# Fitting a nanobody to a PadR family regulator

The starting design is a 113-residue nanobody with no well-defined position on its target, a PadR family transcriptional regulator. Computation, rather than measurement, supplies every structure here and every verdict on whether a mutation strengthens, weakens or maintains binding.

Target sequence: MTPRPWLHGFLDLCLLAMLRERPDYGYGLAQRLAAAGVADVPGGTLYPALLRLEQQGLASPSWAPSEAGPRRKYYEITPAGRAALDAQAAEWRGFRDGVDSLIGEHVR

Starting nanobody: QVQLQESGGGLVQPGGSLRLSCAASGTIDSLFAMGWYRQAPGKERELVASIYDDDYTLYAESVEGRFTISRDNVKNTLYLQMNSLKPEDTAMYYCRDIDTGSWGQGTQVTVSS

A model of the two together, with the target as the first chain:
Amino acid sequence: MTPRPWLHGFLDLCLLAMLRERPDYGYGLAQRLAAAGVADVPGGTLYPALLRLEQQGLASPSWAPSEAGPRRKYYEITPAGRAALDAQAAEWRGFRDGVDSLIGEHVR
Amino acid sequence: QVQLQESGGGLVQPGGSLRLSCAASGTIDSLFAMGWYRQAPGKERELVASIYDDDYTLYAESVEGRFTISRDNVKNTLYLQMNSLKPEDTAMYYCRDIDTGSWGQGTQVTVSS
């Protein structure tokens, strides 16, 4: 089956953008995506994406100490992740603009 | 915080079956990602199976086709059906809330040699 590069890049883009703002854990990221009205991403899609970012060195895991609340596996964006975010955002904007041009207010 | 209690372990012969249960209680905000892990003597804990809020499941290669993870959201209980058990499945089995990192106390599974 052919992968869905746009969907993959879209989710990764959102995850990296959210992690750039602050470190977060899986359920927290799902909640932020839903609250932003971007997507309702189930755990079976979200966790494989986070693992992929970790394996690619784009996000780094850490465990929060137990002093303030439940211990959680947090992800932090890495320098490579910030570079990937910039590249993916540029690709997304180009793709979005291209699709909008084809759909646009007028057809050539 | 969530408290986890495993049960259902025991002694079985090779080829036998067991069903493990994990009751979740306490402050349960979500069971977004849950898993079964095991630890054989002298080894690290390893993931056996995981299940997510959309019922997507993942299995370790060593147990795929033999073990089935499931859950009952009404009872807040996670299950592991273990069929075709082998001596190498002998371990302490732990339930885990993957998001919080919480562990249960474990239940021993011993497959007689």

Numbering runs sequentially along each chain, not by an antibody scheme. All mutations are in the nanobody, whose binding loops are CDR1, CDR2 and CDR3. Each variant is built on and compared with the reference, the best design so far.

## CDR2 and the base of CDR3

What does Tyr56Asp, exchanging a CDR2 ring for a short acid, do?

Prediction: Computed binding stays about level, and the starting design remains the reference. Neither version settles into a reliable pose, so there are no contacts to compare.

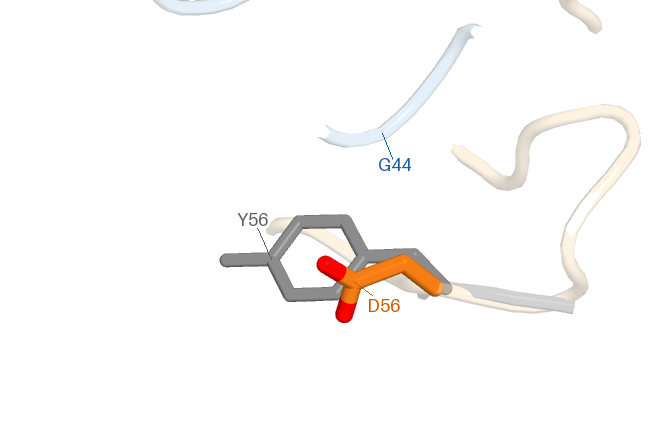
Tyr56Asp near target Gly44, with the old side chain in gray, the new one in orange and the target in blue. Each close-up shows one of several predicted models, with close polar atoms joined by dashes; the text goes by what most predictions agree on, which may be fewer bonds.

What if Asp53Ser removes a negative charge from CDR2?

Prediction: Predicted affinity falls, and the mutation is dropped. Placement is still uncertain, which leaves the loss unexplained.

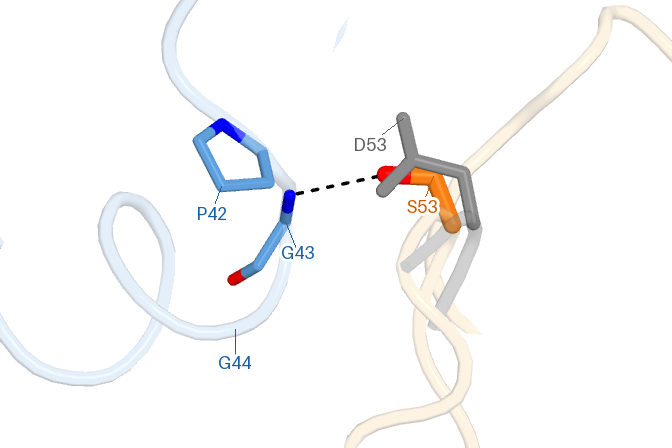
Asp53Ser near target Pro42, Gly43 and Gly44.

How does Leu58Ser in CDR2 fare alongside Arg96Val in CDR3?

Prediction: Computed binding goes up, and this variant becomes the reference. A defined pose emerges, yet neither new residue consistently touches the target. The benefit may be indirect, perhaps through loop shape, and cannot be assigned to either mutation.

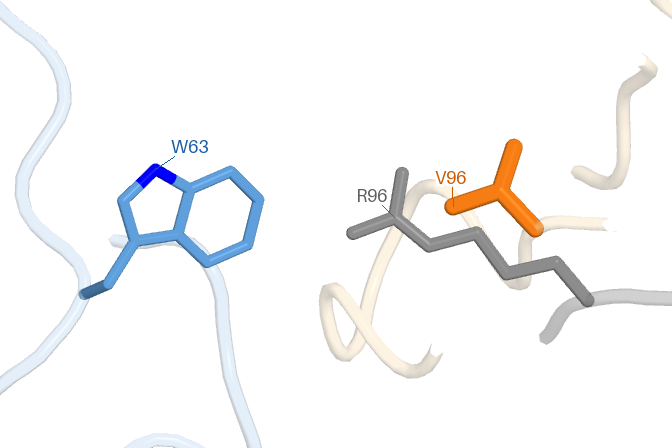
Arg96Val with target Trp63.

Does it matter if Ile98Leu moves a side-chain branch in CDR3?

Prediction: Predicted affinity is essentially unchanged, so Ile98 stays. Isoleucine rests against target Tyr47, while leucine only grazes Tyr47 and Lys73. Close packing here appears to count for little.

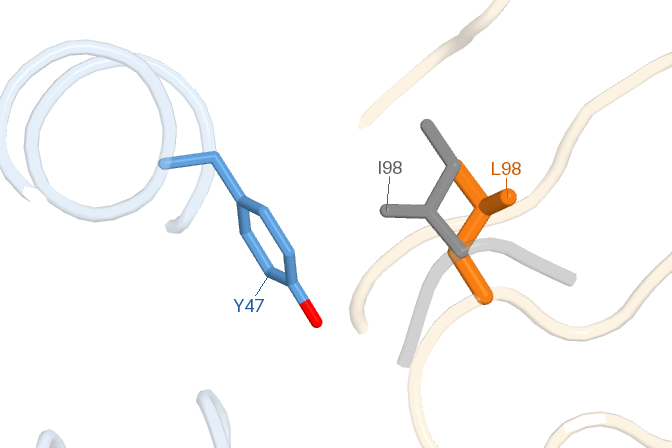
Ile98Leu beside target Tyr47.

## Where the loops meet the target's helices

What follows from Ser30Lys and Phe32Leu in CDR1, with Tyr52Glu in CDR2?

Prediction: Predicted affinity decreases sharply, and the reference stands. In it, Ser30 touches target Tyr27, Phe32 nestles among target residues including Tyr27, Leu46 and Tyr47, and Tyr52 covers target Gly43, Gly44 and Tyr47. The variant has no dependable pose. Removing both rings plausibly costs packing, though the three effects cannot be separated.

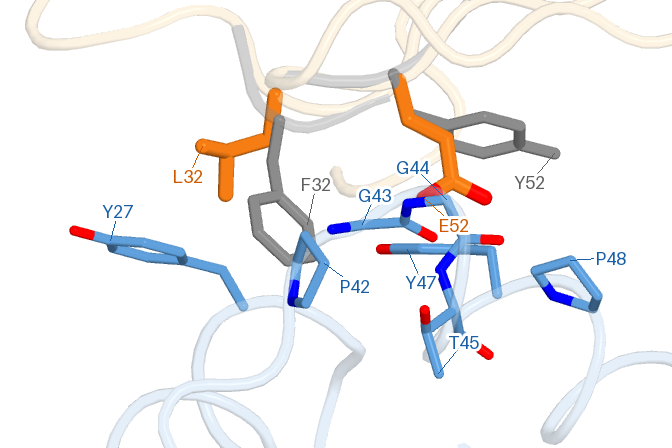
Phe32Leu and Tyr52Glu, overlaid on the reference pose, near target Tyr27, Gly43, Gly44 and Tyr47.

What about Tyr52Leu alone, which is hydrophobic but not aromatic?

Prediction: Computed binding goes down, and Tyr52 is retained. Placement becomes uncertain here too. Glycines have no side chain, so target Gly43 and Gly44 expose backbone that a flat ring probably covers better than branched leucine.

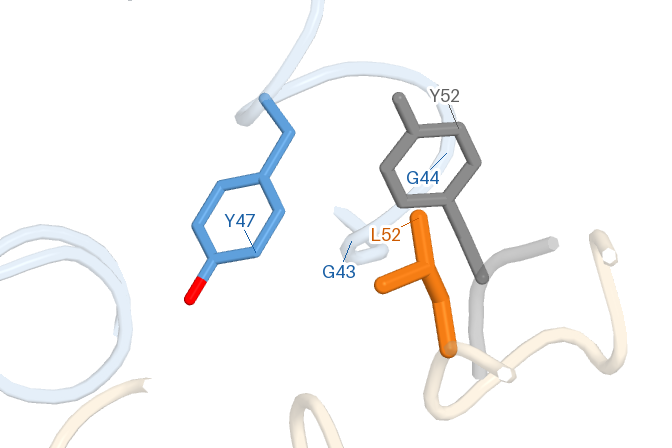
Tyr52Leu against target Gly43, Gly44 and Tyr47.

How do Tyr52Thr and Asp53His in CDR2 combine with Asp99Val in CDR3?

Prediction: Predicted affinity falls steeply, and all three are discarded. No clear pose remains. Besides removing the Tyr52 ring, the variant replaces Asp53, which hydrogen-bonds to the backbone of target Gly43, and Asp99, which bonds to target Tyr47 and the backbone of Gly26 and Tyr27. Valine's side chain cannot form such bonds, one of several possible causes.

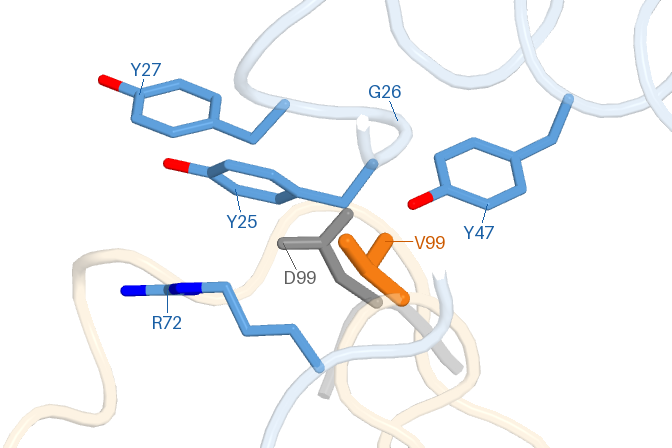
Asp99Val, overlaid on the reference pose, near target Tyr25, Gly26, Tyr27 and Tyr47.

What happens with Asp54Pro in CDR2 and Gly101Leu in CDR3?

Prediction: Predicted affinity decreases, leaving the reference in place. Asp54 lies against target Pro42 and hydrogen-bonds to the Gly44 backbone, whereas Gly101 only brushes target Trp63 and Arg71. The variant's pose is unresolved. Proline lacks a polar side chain and restricts the loop, but leucine's bulk could also contribute.

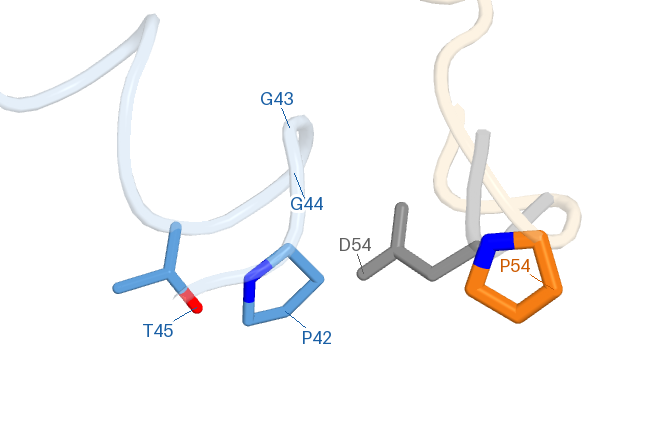
Asp54Pro, overlaid on the reference pose, beside target Pro42, Gly43, Gly44 and Thr45.

What comes of changing all three loops with Phe32Tyr, Asp53Phe and Asp99Glu?

Prediction: Predicted affinity rises, making this the new reference. The pose shifts. Phe53 gives up aspartate's hydrogen bond but packs against target Tyr27, Ala30, Gly43 and Tyr47, much of the surface Phe32 occupied. Tyr32 now lies against target Tyr25, Tyr27 and Arg72. Glu99 preserves the bonds to target Gly26, Tyr47 and Lys73, while the nanobody's Asp54 switches its bond from target Gly44 to Gly43. The rings seem to share the surface more effectively, though no single mutation can take the credit.

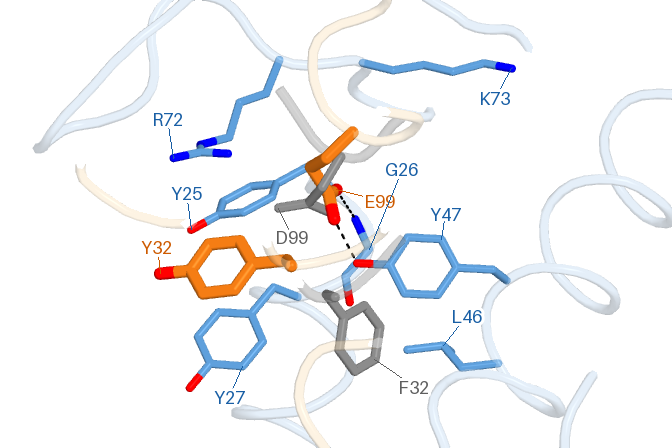
Asp99Glu and Phe32Tyr among target Tyr25, Gly26, Tyr27, Tyr47 and Arg72.

What is the effect of two lysines, Tyr52Lys and Glu99Lys?

Prediction: Computed binding goes far down, and neither is kept. The model no longer places the nanobody reliably. Lysine offers no flat face for target Gly43 and Gly44, and cannot accept hydrogen bonds as Glu99 does. Positive charge near target Arg72 and Lys73 may add to the cost.

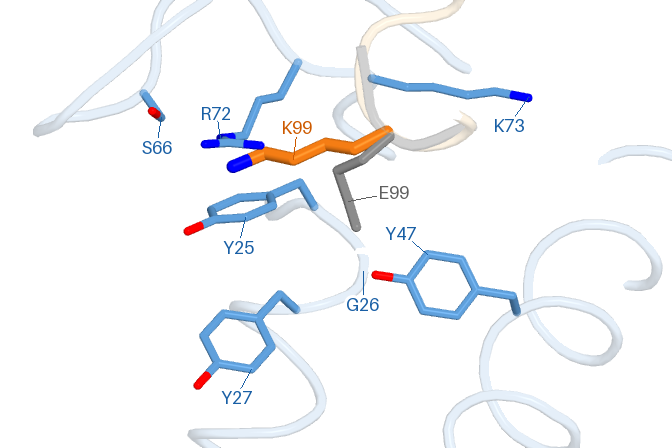
Glu99Lys, overlaid on the reference pose, near target Gly26, Tyr47, Arg72 and Lys73.

Where does pairing Tyr32Phe with Glu99Tyr lead?

Prediction: A large decrease in predicted affinity leaves the reference unchanged. The pose is again uncertain. Position 32 loses only a hydroxyl, whereas position 99 trades the carboxylate that bonds to target Gly26 and Tyr47 for a bulky ring, making it the likelier cause.

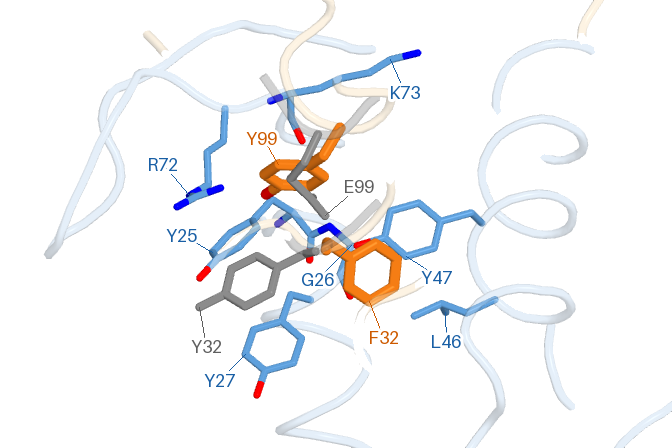
Glu99Tyr and Tyr32Phe, overlaid on the reference pose, near target Tyr25, Tyr27, Tyr47 and Arg72.

## The edges of the interface

What does Tyr56Asp do in this setting, joined by Gly101Asp?

Prediction: Computed binding goes up substantially, and both mutations enter the reference. Tyr56 merely rested on target Gly44; Asp56 hydrogen-bonds to that backbone and packs against target Pro42. Gly44 lies near the start of a helix, where free backbone amides often welcome an acid. Asp101, like the glycine, only skims target Trp63. Meanwhile, the salt bridge to target Arg72 passes from the nanobody's Asp29 to Glu99. The two mutations are not isolated here, and Tyr56Asp alone was neutral in the starting design, so its value may depend on an established pose.

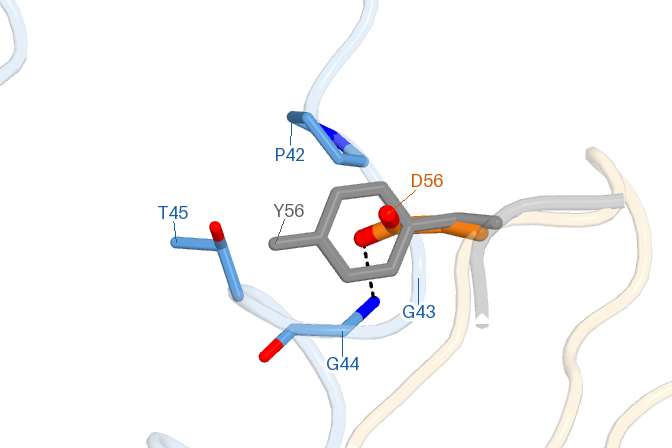
Tyr56Asp beside target Pro42, Gly43, Gly44 and Thr45.

What if Ser30Gly removes a CDR1 side chain altogether?

Prediction: Predicted affinity increases, and Gly30 joins the reference. Serine touched target Pro70; glycine instead uses its backbone to hydrogen-bond with target Arg72. The nanobody's Gln1 gains a bond to the target's Arg71 backbone, while its Val2 and Thr27 meet target Pro70 and Gly69, respectively. Glycine's small size and flexibility probably let this edge settle closer.

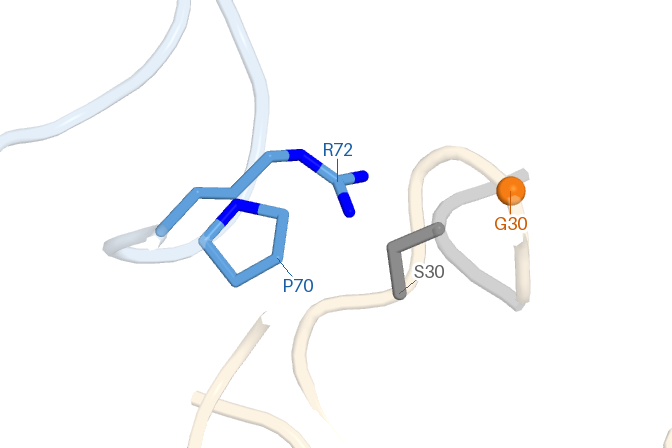
Ser30Gly near target Pro70 and Arg72.

## Positions 32, 52 and 53 and their surroundings

How do the smaller side chains of Tyr52Thr and Phe53Val perform?

Prediction: Predicted affinity falls heavily, so both rings stay. Together they span target Tyr27, Ala30, Gly43, Gly44 and Tyr47. Short, branched residues presumably cannot cover that surface, and the variant finds no convincing pose.

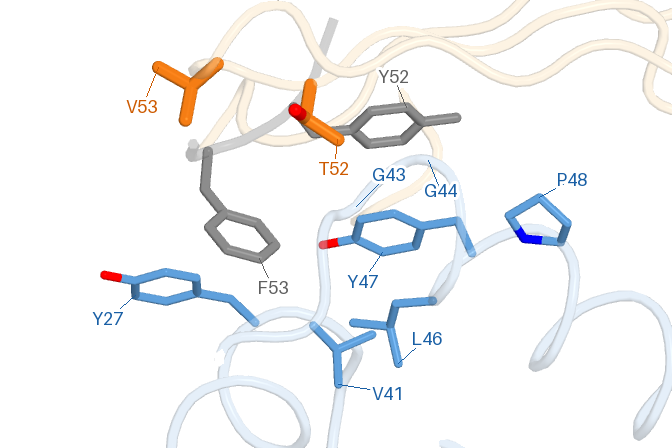
Phe53Val and Tyr52Thr near target Tyr27, Gly43, Gly44 and Tyr47.

What changes when Tyr52Phe removes just the hydroxyl?

Prediction: Computed binding holds roughly steady, and the reference keeps Tyr52. Phenylalanine covers the same target residues, Gly43, Gly44 and Tyr47. Given the loss with leucine, the ring appears to be what matters.

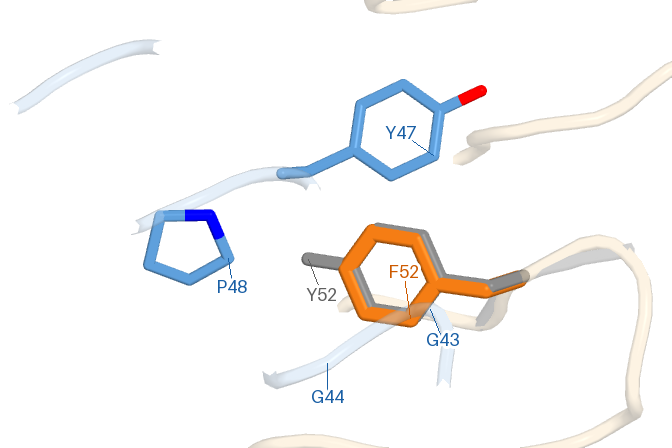
Tyr52Phe against target Gly43, Gly44, Tyr47 and Pro48.

And the same exchange in CDR1, Tyr32Phe by itself?

Prediction: Predicted affinity hardly moves, and Tyr32 remains. Either ring packs against target Tyr25, Tyr27 and Arg72. This strengthens the suspicion that Glu99Tyr caused the earlier paired loss, although the reference has since changed.

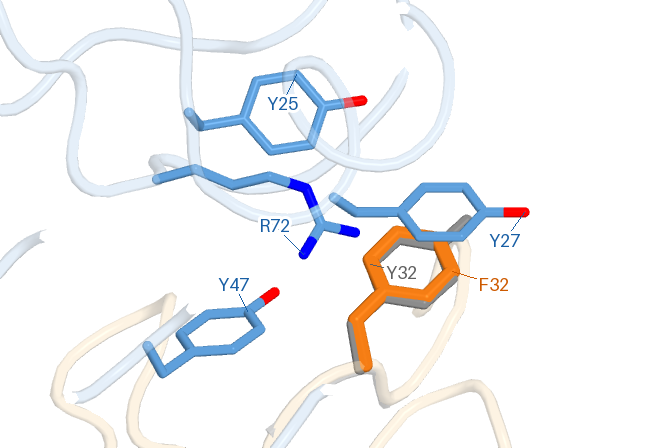
Tyr32Phe among target Tyr25, Tyr27, Tyr47 and Arg72.

What happens when Phe53Glu puts an acid back at position 53?

Prediction: Computed binding goes down sharply, and Phe53 is retained. Glutamate touches target Tyr27 but loses Ala30, Gly43 and Tyr47. The nanobody's Gln1 also loses its bond to target Arg71, and Asp54 its contact with target Pro42. Aspartate served here in the earlier pose, but since the shift this position faces a largely nonpolar patch that likely suits a charge poorly.

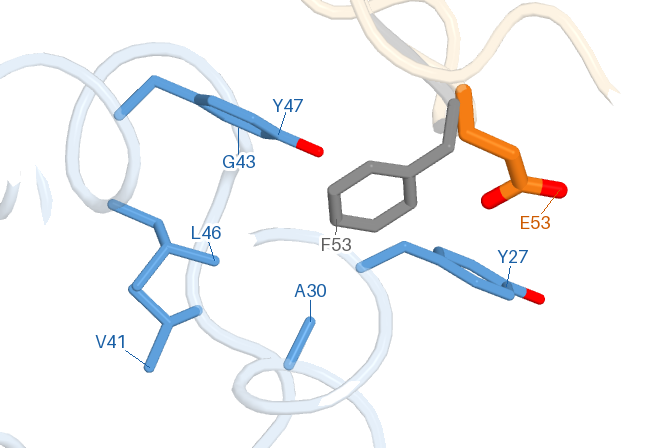
Phe53Glu near target Tyr27, Ala30, Gly43 and Tyr47.

How does the nanobody respond to the aliphatic pair Tyr32Val and Tyr52Ile?

Prediction: Predicted affinity decreases greatly, and the reference holds. Without the rings lying against target Tyr25, Tyr27 and Arg72 on one side and Gly43, Gly44 and Tyr47 on the other, no firm pose is found. Hydrophobicity alone seems insufficient, though each mutation's share is unknown.

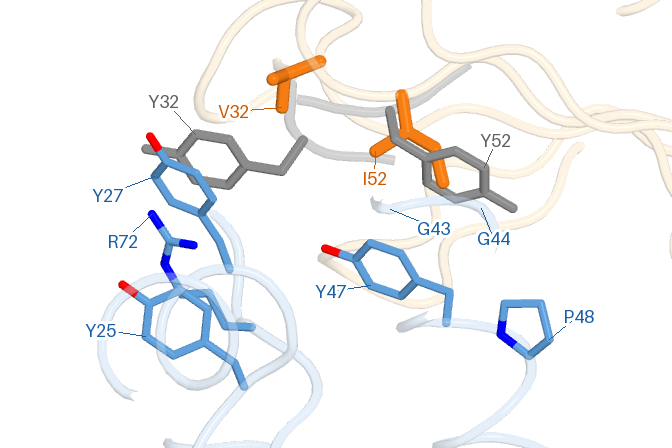
Tyr32Val and Tyr52Ile near target Tyr25, Tyr27, Gly43, Gly44 and Tyr47.

What about adding bulk with Gly30Tyr and Phe53Trp?

Prediction: Predicted affinity falls, and neither mutation is adopted. Tyr30 loses glycine's bond to target Arg72 and finds no lasting partner. Trp53 keeps target Tyr47 but leaves Tyr27, Ala30 and Gly43 for Lys73 and Tyr75, hydrogen-bonding to the latter. The salt bridge from Glu99 to target Arg72 also disappears. Either larger residue could be displacing the loops.

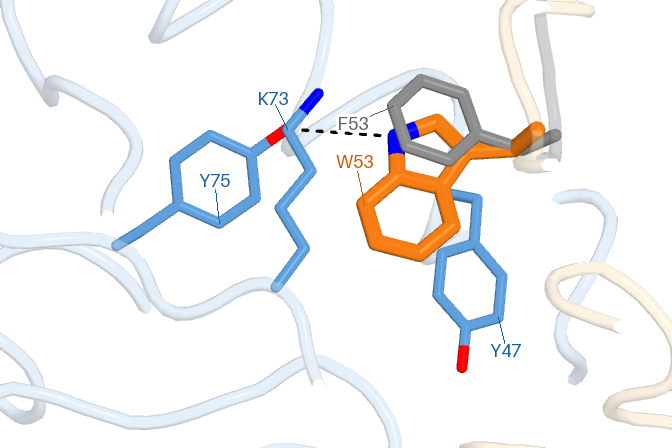
Phe53Trp near target Tyr47, Lys73 and Tyr75, with the old nanobody overlaid on the new pose.

## What this target wants

The best design overall carries Ser30Gly, Phe32Tyr, Asp53Phe, Tyr56Asp, Leu58Ser, Arg96Val, Asp99Glu and Gly101Asp. Its predicted affinity is far above that of the start, and its interface is modelled with confidence.

Final nanobody: QVQLQESGGGLVQPGGSLRLSCAASGTIDGLYAMGWYRQAPGKERELVASIYFDDDTSYAESVEGRFTISRDNVKNTLYLQMNSLKPEDTAMYYCVDIETDSWGQGTQVTVSS

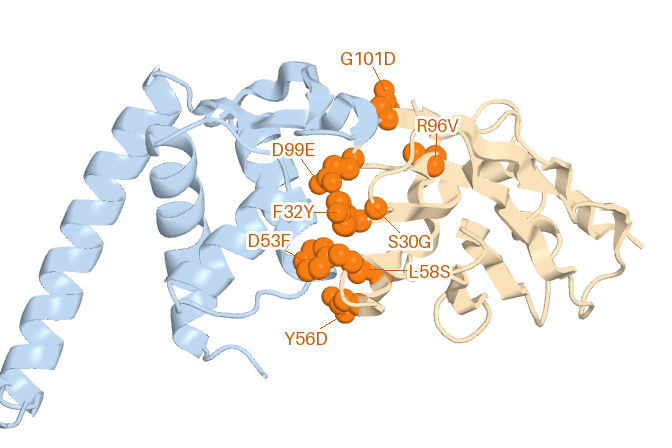
The final complex, with the target in pale blue, the nanobody in pale orange and side chains that differ from the start as orange spheres.

The predictions favor three aromatic rings. Nanobody position 32 takes tyrosine or phenylalanine against target Tyr25, Tyr27 and Arg72, and position 52 takes either over target Gly43, Gly44 and Tyr47. At position 53, phenylalanine fits the patch formed by target Tyr27, Ala30, Gly43 and Tyr47.

Around these rings, they favor acids that meet the target's backbone. The nanobody's Glu99 bonds to target Gly26 and Tyr27, as well as to Tyr47, and forms a salt bridge with Arg72. Its Asp54 and Asp56 bond to target Gly43 and Gly44. The evidence for these acids comes from combined mutations, so their individual worth is less certain. Glycine is preferred at position 30, where CDR1 approaches target Arg72.

The predictions argue against aliphatic or charged replacements for the rings, and against giving up the acid at position 99. Proline at 54 and extra bulk at 30 or 53 also appear unfavorable, though each is tested only alongside another mutation.